Designing an antibody Fv against a thioredoxin family protein

The target is a thioredoxin family protein from an Actinomycetota bacterium.

Target sequence: MSKIILLGANWCPVTQDAKNLFKSLKGEPGLNYEYVDIDSDKGKKLVDKFSVTDVPKTIVEDKIIFHGEPPKDKLIQLINKDT

Starting Fv, with its heavy chain (HC) and light chain (LC) each numbered sequentially: VH: EVQLVESGGGVVQPGRSLRLSCAASGFTLSDYPTHWVRQAPGRGLEWVAVIRTTEDNIHYVDSVKGRFTISRDNSKNTLYLQMNSLRAEDTAVYFCASAPSEEYSYPSYWGQGTLVTVSS VL: DIQMTQSPSSLSASVGDRVTITCRASQSFHNYINWYQQKPGKAPNLLIFATSRLQSGVPSRFSGSGSGTEFTLTISSLQPEDFAAYYCLQPGVLHSTFGQGTRLEIK

Here is the predicted structure of the unmutated complex.
Amino acid sequence: MSKIILLGANWCPVTQDAKNLFKSLKGEPGLNYEYVDIDSDKGKKLVDKFSVTDVPKTIVEDKIIFHGEPPKDKLIQLINKDT
Amino acid sequence: EVQLVESGGGVVQPGRSLRLSCAASGFTLSDYPTHWVRQAPGRGLEWVAVIRTTEDNIHYVDSVKGRFTISRDNSKNTLYLQMNSLRAEDTAVYFCASAPSEEYSYPSYWGQGTLVTVSS
Amino acid sequence: DIQMTQSPSSLSASVGDRVTITCRASQSFHNYINWYQQKPGKAPNLLIFATSRLQSGVPSRFSGSGSGTEFTLTISSLQPEDFAAYYCLQPGVLHSTFGQGTRLEIK
């Protein structure tokens, strides 16, 4: 089951919208999710690796899958695909 | 009441240094990203630098890298901008800005600005 | 880095007019922009954050919209106090970027 990374910033309102979306999906089987702040050690490496200029980003297996707040239906499809 | 007050501006010759201060009251400065923004006379706003909630998360506009240093003294609740090797194009009003909001951290509170003039 | 280009650079309009100011990004992004108003000799004031959300105390005649590369600030019916400079801001991960500004002047 692949880990889903939400790369974001606490000062970004779209990141907060994305966090709330992931929280609303805690009941989905197979959700494996981590929030990473751009200012953390891990976040800085991801920002550099992907040359990130804006947040949030949804990352799975070293690929950016969504930019901005993910569409709910597509996020559910992503979670279920990796079950 | 949230307040930001800049000081330390003045007239200096090219190549000299100045240190700007921004004293914050009504909130804890280190809890929010805090910025320096400048505006040359008759010109638009230019973002200069940010220090985020940890002191190792500092970013600058390219034109000031290596010359300016943003820092924060948490015990004094004060933001600083050390400006070295000043040039004529650094002439501007310098504002500090922060966003003490529990829900979202936007630059929504600004100081009055302090004028830096770099001339012979 | 994302560059923000505002248009128009200046605009003359009358009280009661509807005005639209545009900010165009050099590349698409899925974050947000802010809009600021600045009167002469004063610090900027936040009007709009997260592209379309009004800051507390801002009159409802101000609105924002947009996504991708194009963002707009609209004033539905100009008032005398609205003649000012307007700036968009893109808060970036490394750098934040202001548009070059729009002066809104009384006709």

All structures and binding outcomes here are predicted by computation, and none is measured.

1. HC Ser105, in CDR-H3, rests against target Trp11. If glycine in place of Ser105 were the only difference from the starting design, would predicted binding remain the same? Result: No, it would increase, and this variant becomes the current lead. Gly105 forms a backbone-to-backbone hydrogen bond with target Trp11. Removing the side chain probably lets the two main chains approach more closely.

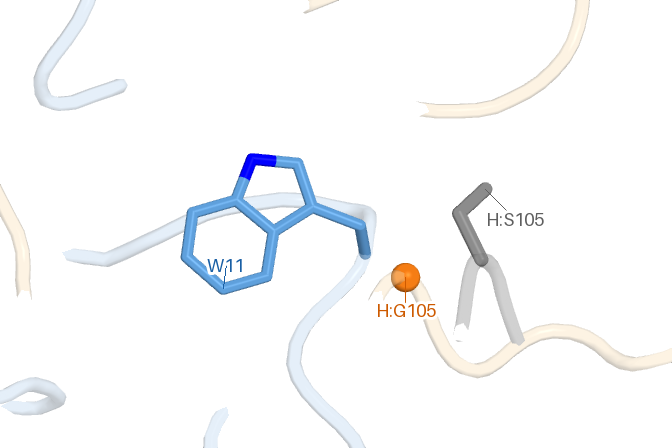
Glycine (orange) in place of HC Ser105 (gray), with target Trp11 (blue). Throughout, dashed lines are the polar contacts of just the one model drawn; some don't hold up in repeat predictions, and the text doesn't count them.

2. LC Gly92, in CDR-L3, grazes target Trp11 and Thr53. Is serine in place of Gly92 a gain or a loss for predicted binding? Result: Seemingly a loss, and glycine stays. The variant cannot be placed reliably on the target, so its contacts are unknown. There may be little room for a side chain here.

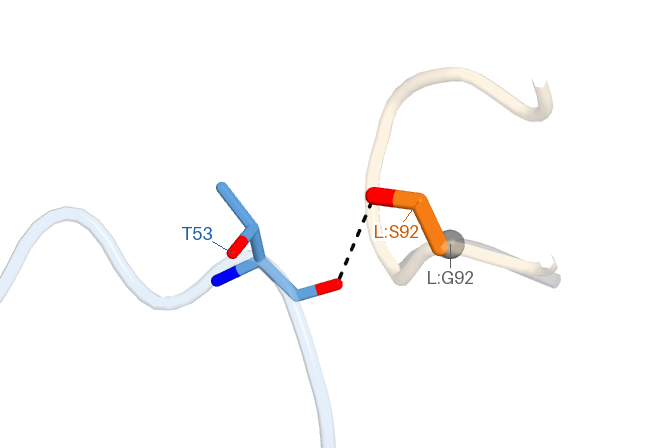
Serine in place of LC Gly92, with target Thr53.

3. LC Phe29, in CDR-L1, lightly brushes target Asp54. Does tyrosine in place of Phe29 leave the target bound more firmly than the current lead does? Result: No, about as firmly in the prediction, and the edit is not kept. Tyr29 lies against target His67 and LC Phe49 meets target Pro13, while HC Asn57 loses a hydrogen bond to target Lys44. These changes may offset one another.

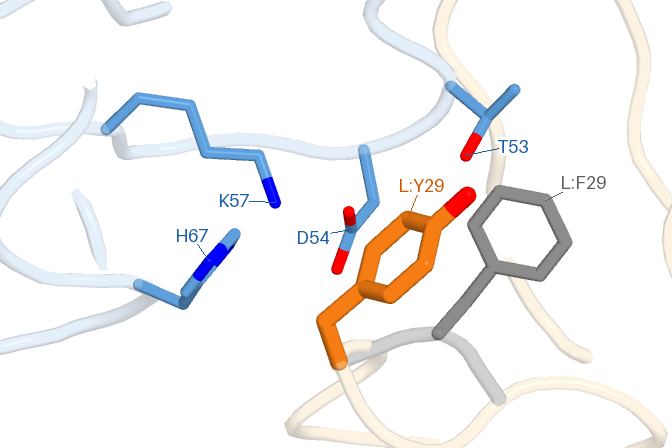
Tyrosine in place of LC Phe29, with target Thr53, Asp54, Lys57 and His67.

4. HC Glu103, in CDR-H3, just reaches target Asn10 and Trp11, while LC Tyr32, in CDR-L1, leans on target Val14. With aspartate in place of Glu103 and histidine in place of Tyr32, is the Fv expected to bind worse? Result: Yes, worse, and both edits are dropped. No dependable bound structure emerges. Either the shorter acid or the smaller, more polar ring could be responsible.

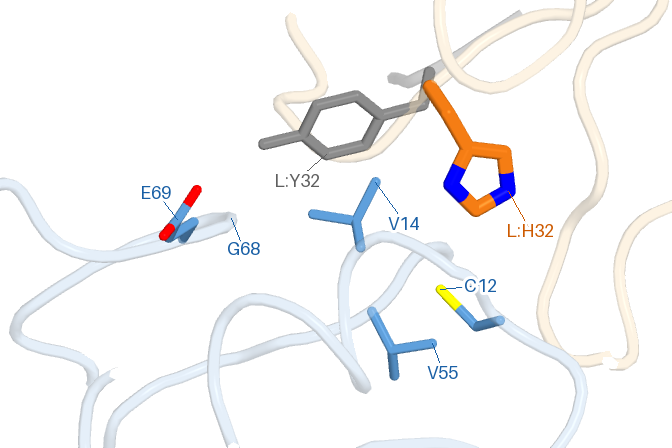
Histidine in place of LC Tyr32, with target Cys12, Val14, Val55, Gly68 and Glu69.

5. HC Thr54, in CDR-H2, has no consistent target contact, and LC Gly92 skims target Trp11 and Thr53. With aspartate in place of HC Thr54 and tyrosine in place of LC Gly92, does the Fv retain less predicted affinity than the current lead? Result: Yes, far less, and neither edit is kept. Its position on the target is uncertain. Crowding at LC 92 would fit trial 2, though the added charge may also contribute.

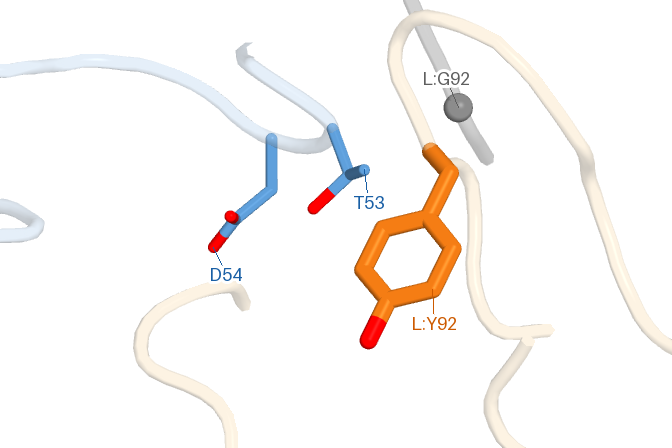
Tyrosine in place of LC Gly92, with target Thr53 and Asp54.

6. LC Arg53, in CDR-L2, forms a salt bridge with Asp17 on a target helix. Would valine in place of Arg53 strengthen the binder's grip? Result: No, it greatly weakens the predicted grip, so arginine stays. The model gives no trustworthy arrangement of the complex. A short, uncharged valine cannot pair with aspartate, making the missing salt bridge the likely cause.

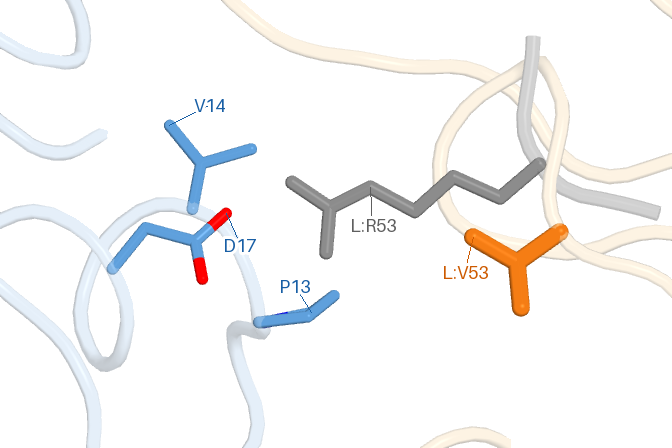
Valine in place of LC Arg53, with target Pro13, Val14 and Asp17.

7. HC Asn57, in CDR-H2, sits against target Asp39 and hydrogen-bonds to target Lys44. If threonine in place of Asn57 were the only difference from the current lead, would predicted binding remain the same? Result: No, it would increase greatly, and the edit is carried forward. Thr57 keeps the Asp39 contact without the Lys44 bond, and HC Thr54 now meets target Asp37. The branched threonine may settle the loop, but the contacts hardly explain so large a gain.

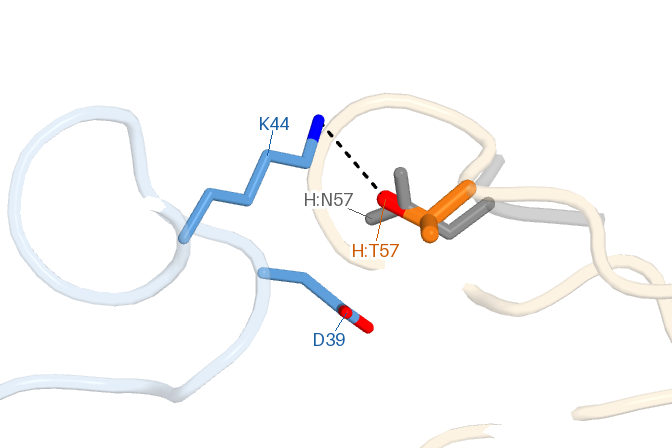
Threonine in place of HC Asn57, with target Asp39 and Lys44.

8. LC Val93, in CDR-L3, nestles among target Ile38, Val47, Val52, Thr53 and Asp54, and its backbone hydrogen-bonds to that of Thr53. Is phenylalanine in place of Val93 a gain or a loss for modelled binding? Result: Seemingly a loss, so valine remains. Phe93 touches the same residues and adds target Val55, but the hydrogen bond disappears. The larger ring probably holds the backbones apart.

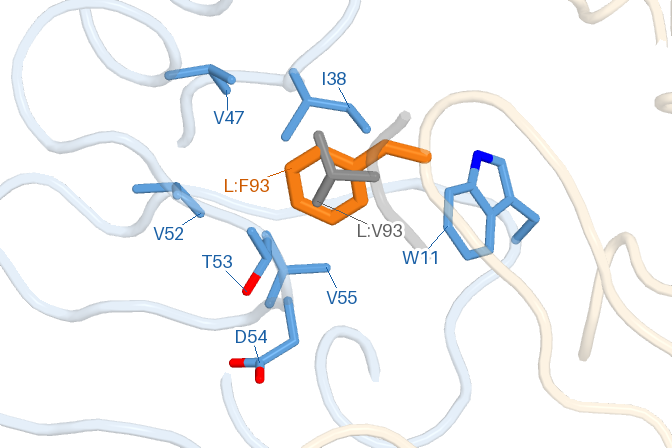
Phenylalanine in place of LC Val93, with target Trp11, Ile38, Val47 and Val52 through Val55.

9. LC Gln27, in CDR-L1, makes only glancing contact with target Thr53. Does aspartate in place of Gln27 leave the target bound more firmly? Result: No, it is predicted to be held about as firmly, and the current lead stands. Asp27 has no lasting contact. Elsewhere, backbone hydrogen bonds appear from HC Gly105 to target Trp11 (a bond that comes and goes between models) and from LC Asn31 to target Asp54, while LC Tyr32 leaves target Cys12 and Pro13. LC 27 seems to contribute little.

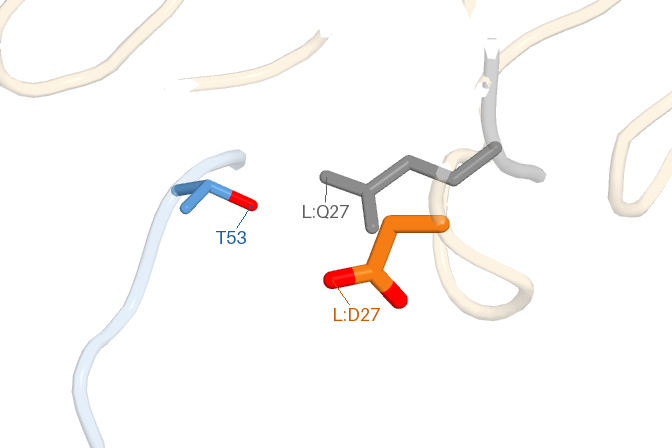
Aspartate in place of LC Gln27, with target Thr53.

10. HC Arg52, in CDR-H2, lies against target Trp11 and forms a salt bridge with target Asp39; LC Tyr32 covers target Cys12, Pro13 and Val14. With tyrosine in place of Arg52 and phenylalanine in place of Tyr32, does the Fv retain less predicted affinity? Result: Yes, far less, and both edits are discarded. The bound geometry is unresolved. Losing the salt bridge is a plausible cause, but its effect cannot be separated from losing the Tyr32 hydroxyl.

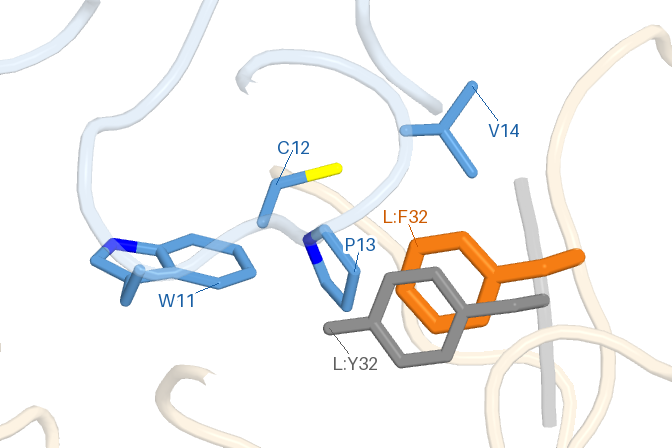
Phenylalanine in place of LC Tyr32, with target Trp11 through Val14.

11. HC Thr57 contacts target Asp39, and LC Tyr32 spans target Cys12 through Val14. Would asparagine in place of Thr57, together with isoleucine in place of Tyr32, strengthen the grip? Result: No, the computed grip is much weaker, and the current lead is unchanged. No contacts can be assigned with confidence. Reversing trial 7 probably explains some of the loss, while isoleucine's share is unknown.

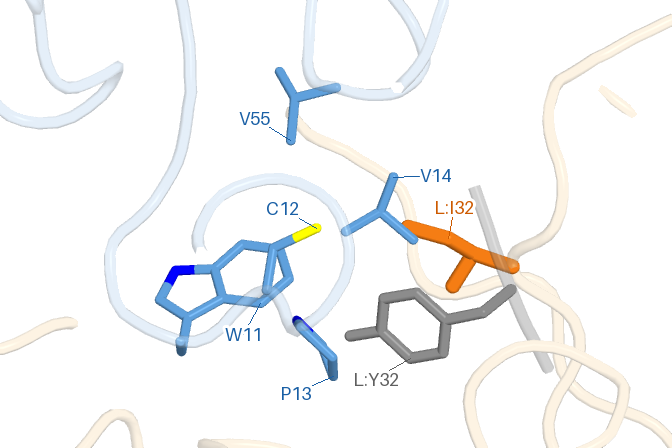
Isoleucine in place of LC Tyr32, with target Trp11 through Val14 and Val55.

12. LC Asn31, in CDR-L1, touches target Asp54, while LC Val93 occupies the patch around target Ile38, Val47 and Val52 and bonds to the target's Thr53 backbone. If glutamate in place of Asn31 and arginine in place of Val93 were the only differences, would predicted binding remain the same? Result: No, it would decrease sharply, and neither is kept. Glu31 adds hydrogen bonds with target Asp54 and Val55. Arg93 still touches Ile38 and Val47 and bonds to the Val52 backbone, but loses the Thr53 bond; HC Tyr106 also leaves target Trp11. A charge in the hydrophobic patch may be costly, as may glutamate beside Asp54.

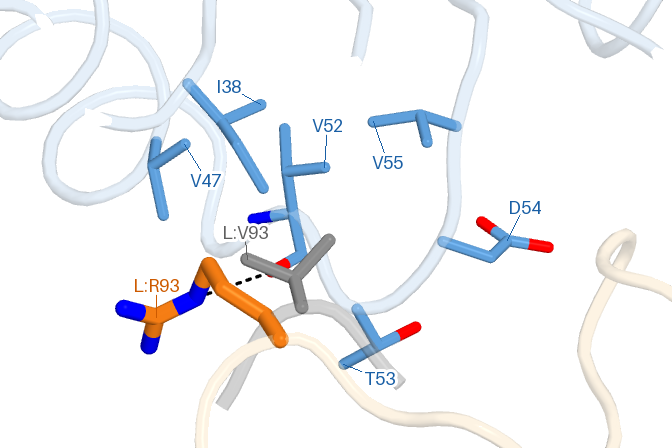
Arginine in place of LC Val93, with target Ile38, Val47 and Val52 through Val55.

13. HC Thr53, in CDR-H2, scarcely reaches target Asn10. Is leucine in place of HC Thr53 a gain or a loss for predicted binding? Result: Seemingly a loss, so threonine stays. Leu53 only brushes target Trp11. The HC Gly105 backbone bond reappears and HC Glu55 moves away from the like charge of target Asp41, but HC Thr54 loses target Asp37 and Asp39. The bulkier leucine may shift the loop off these residues.

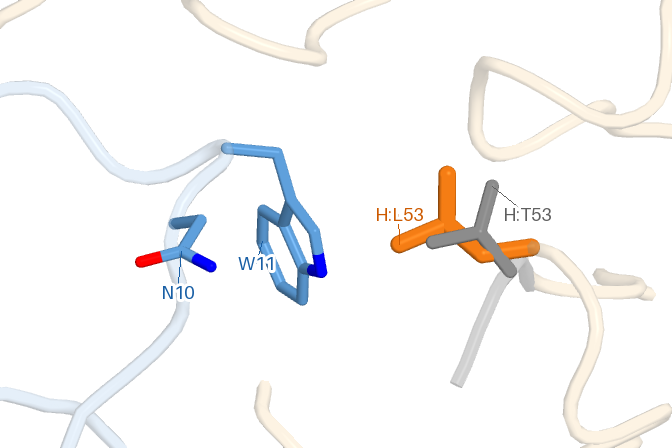
Leucine in place of HC Thr53, with target Asn10 and Trp11.

14. HC Pro33, in CDR-H1, rests on target Trp11, and HC Thr54 on target Asp37 and Asp39. Do methionine in place of Pro33 and tryptophan in place of Thr54 leave the target bound more firmly? Result: No, less firmly in the model, and both are dropped. They keep those contacts and Trp54 adds target Ser40. However, the salt bridge from HC Glu55 to target Lys44 breaks, HC Tyr106 leaves target Trp11, and LC Tyr32 leaves target Val14. Extra bulk at either site may unsettle the wider interface.

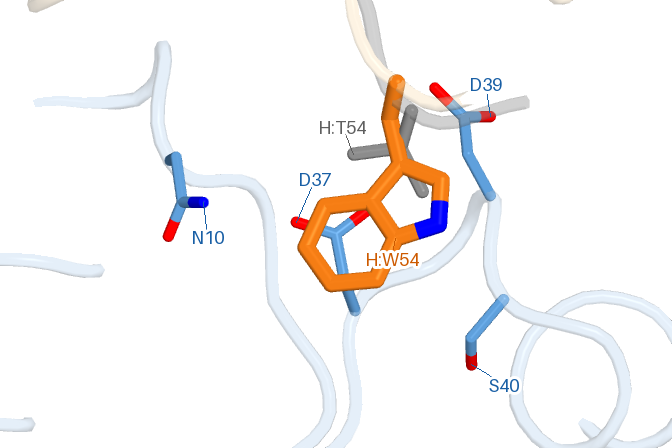
Tryptophan in place of HC Thr54, with target Asn10, Asp37, Asp39 and Ser40.

15. LC Tyr32 lies across target Cys12, Pro13 and Val14, while LC Leu94, in CDR-L3, has no regular partner on the target. With asparagine in place of Tyr32 and arginine in place of Leu94, is the Fv expected to bind worse? Result: No, better, and both edits join the current lead. Asn32 only skims target Trp11, Cys12, Pro13 and Val55, while Arg94 forms a salt bridge with Asp48 on a target helix. That charge pair may outweigh the lost packing, but neither edit is tested alone.

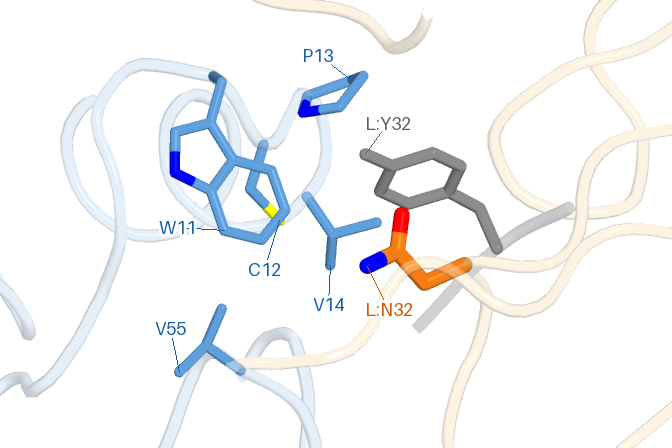
Asparagine in place of LC Tyr32, with target Trp11 through Val14 and Val55.

16. HC Thr54 sits against target Asp37 and Asp39. With glycine in place of Thr54, does the Fv retain less predicted affinity than the current lead? Result: Yes, it retains less, so threonine stays. Gly54 makes no sustained contact, although HC Thr57 gains a hydrogen bond to target Asp39. Lost packing and a more flexible loop are likely reasons.

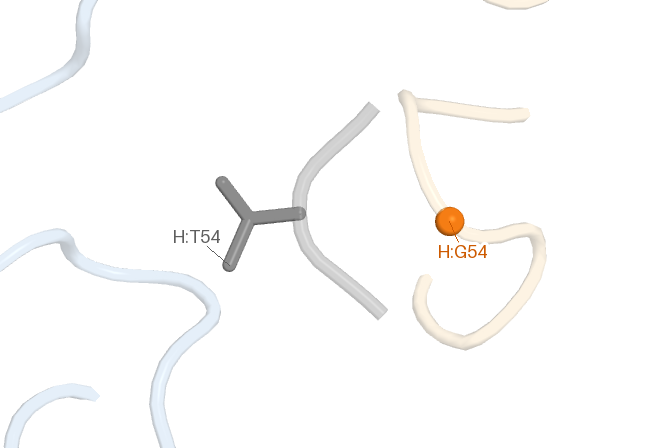
Glycine in place of HC Thr54, with the previous binder overlaid on the new pose and no target residue near enough to draw.

17. HC Glu103 has no persistent target contact in the current lead. Would glutamine in place of Glu103 strengthen the grip? Result: No, predicted binding stays roughly where it is, and the edit is not kept. Gln103 grazes target Asn10, and HC Tyr106 gains contact with target Pro13. The charge at HC 103 appears to matter little.

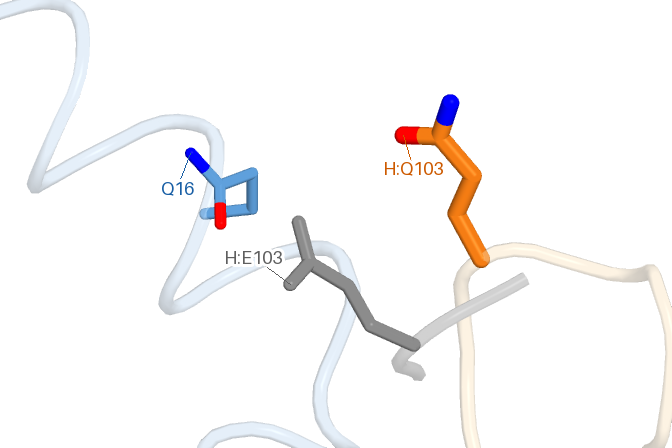
Glutamine in place of HC Glu103, with target Gln16.

The best design overall comes from trial 15. It carries glycine in place of HC Ser105, threonine in place of HC Asn57, asparagine in place of LC Tyr32 and arginine in place of LC Leu94. It is predicted to bind far better than the starting design, with moderate confidence in the modelled interface.

Final sequence: VH: EVQLVESGGGVVQPGRSLRLSCAASGFTLSDYPTHWVRQAPGRGLEWVAVIRTTEDTIHYVDSVKGRFTISRDNSKNTLYLQMNSLRAEDTAVYFCASAPSEEYGYPSYWGQGTLVTVSS VL: DIQMTQSPSSLSASVGDRVTITCRASQSFHNNINWYQQKPGKAPNLLIFATSRLQSGVPSRFSGSGSGTEFTLTISSLQPEDFAAYYCLQPGVRHSTFGQGTRLEIK

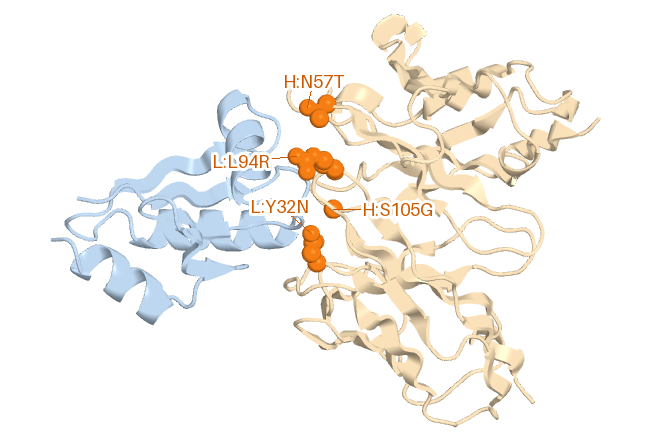
The whole final complex, with the target pale blue, the binder pale orange and side chains that differ from the start as orange spheres.

Against this target, the predictions favor arginines facing its aspartates: LC Arg53 with target Asp17, HC Arg52 with target Asp39 and LC Arg94 with target Asp48. Only the first is tested by a single edit. They also favor a compact hydrophobic side chain at LC 93, where valine fits against target Ile38, Val47 and Val52 while keeping its backbone bond to target Thr53. In the final model, HC Pro33, Arg52, Tyr104 and Tyr106 surround target Trp11, and LC Phe49 and Ala50 meet target Pro13.

Elsewhere the predictions favor small residues: glycine at HC 105 and LC 92, and threonine at HC 53, 54 and 57, on the loop facing target Asp37 and Asp39. LC 32 need not be aromatic, at least as asparagine alongside LC Arg94, and the edits at LC 27 and 29 make little difference. The predictions argue against removing the salt-bridging arginines, putting bulk or charge at LC 93, enlarging the CDR-H2 threonines and stripping the side chain from HC 54. A larger side chain that touches more of the target can still lower predicted binding.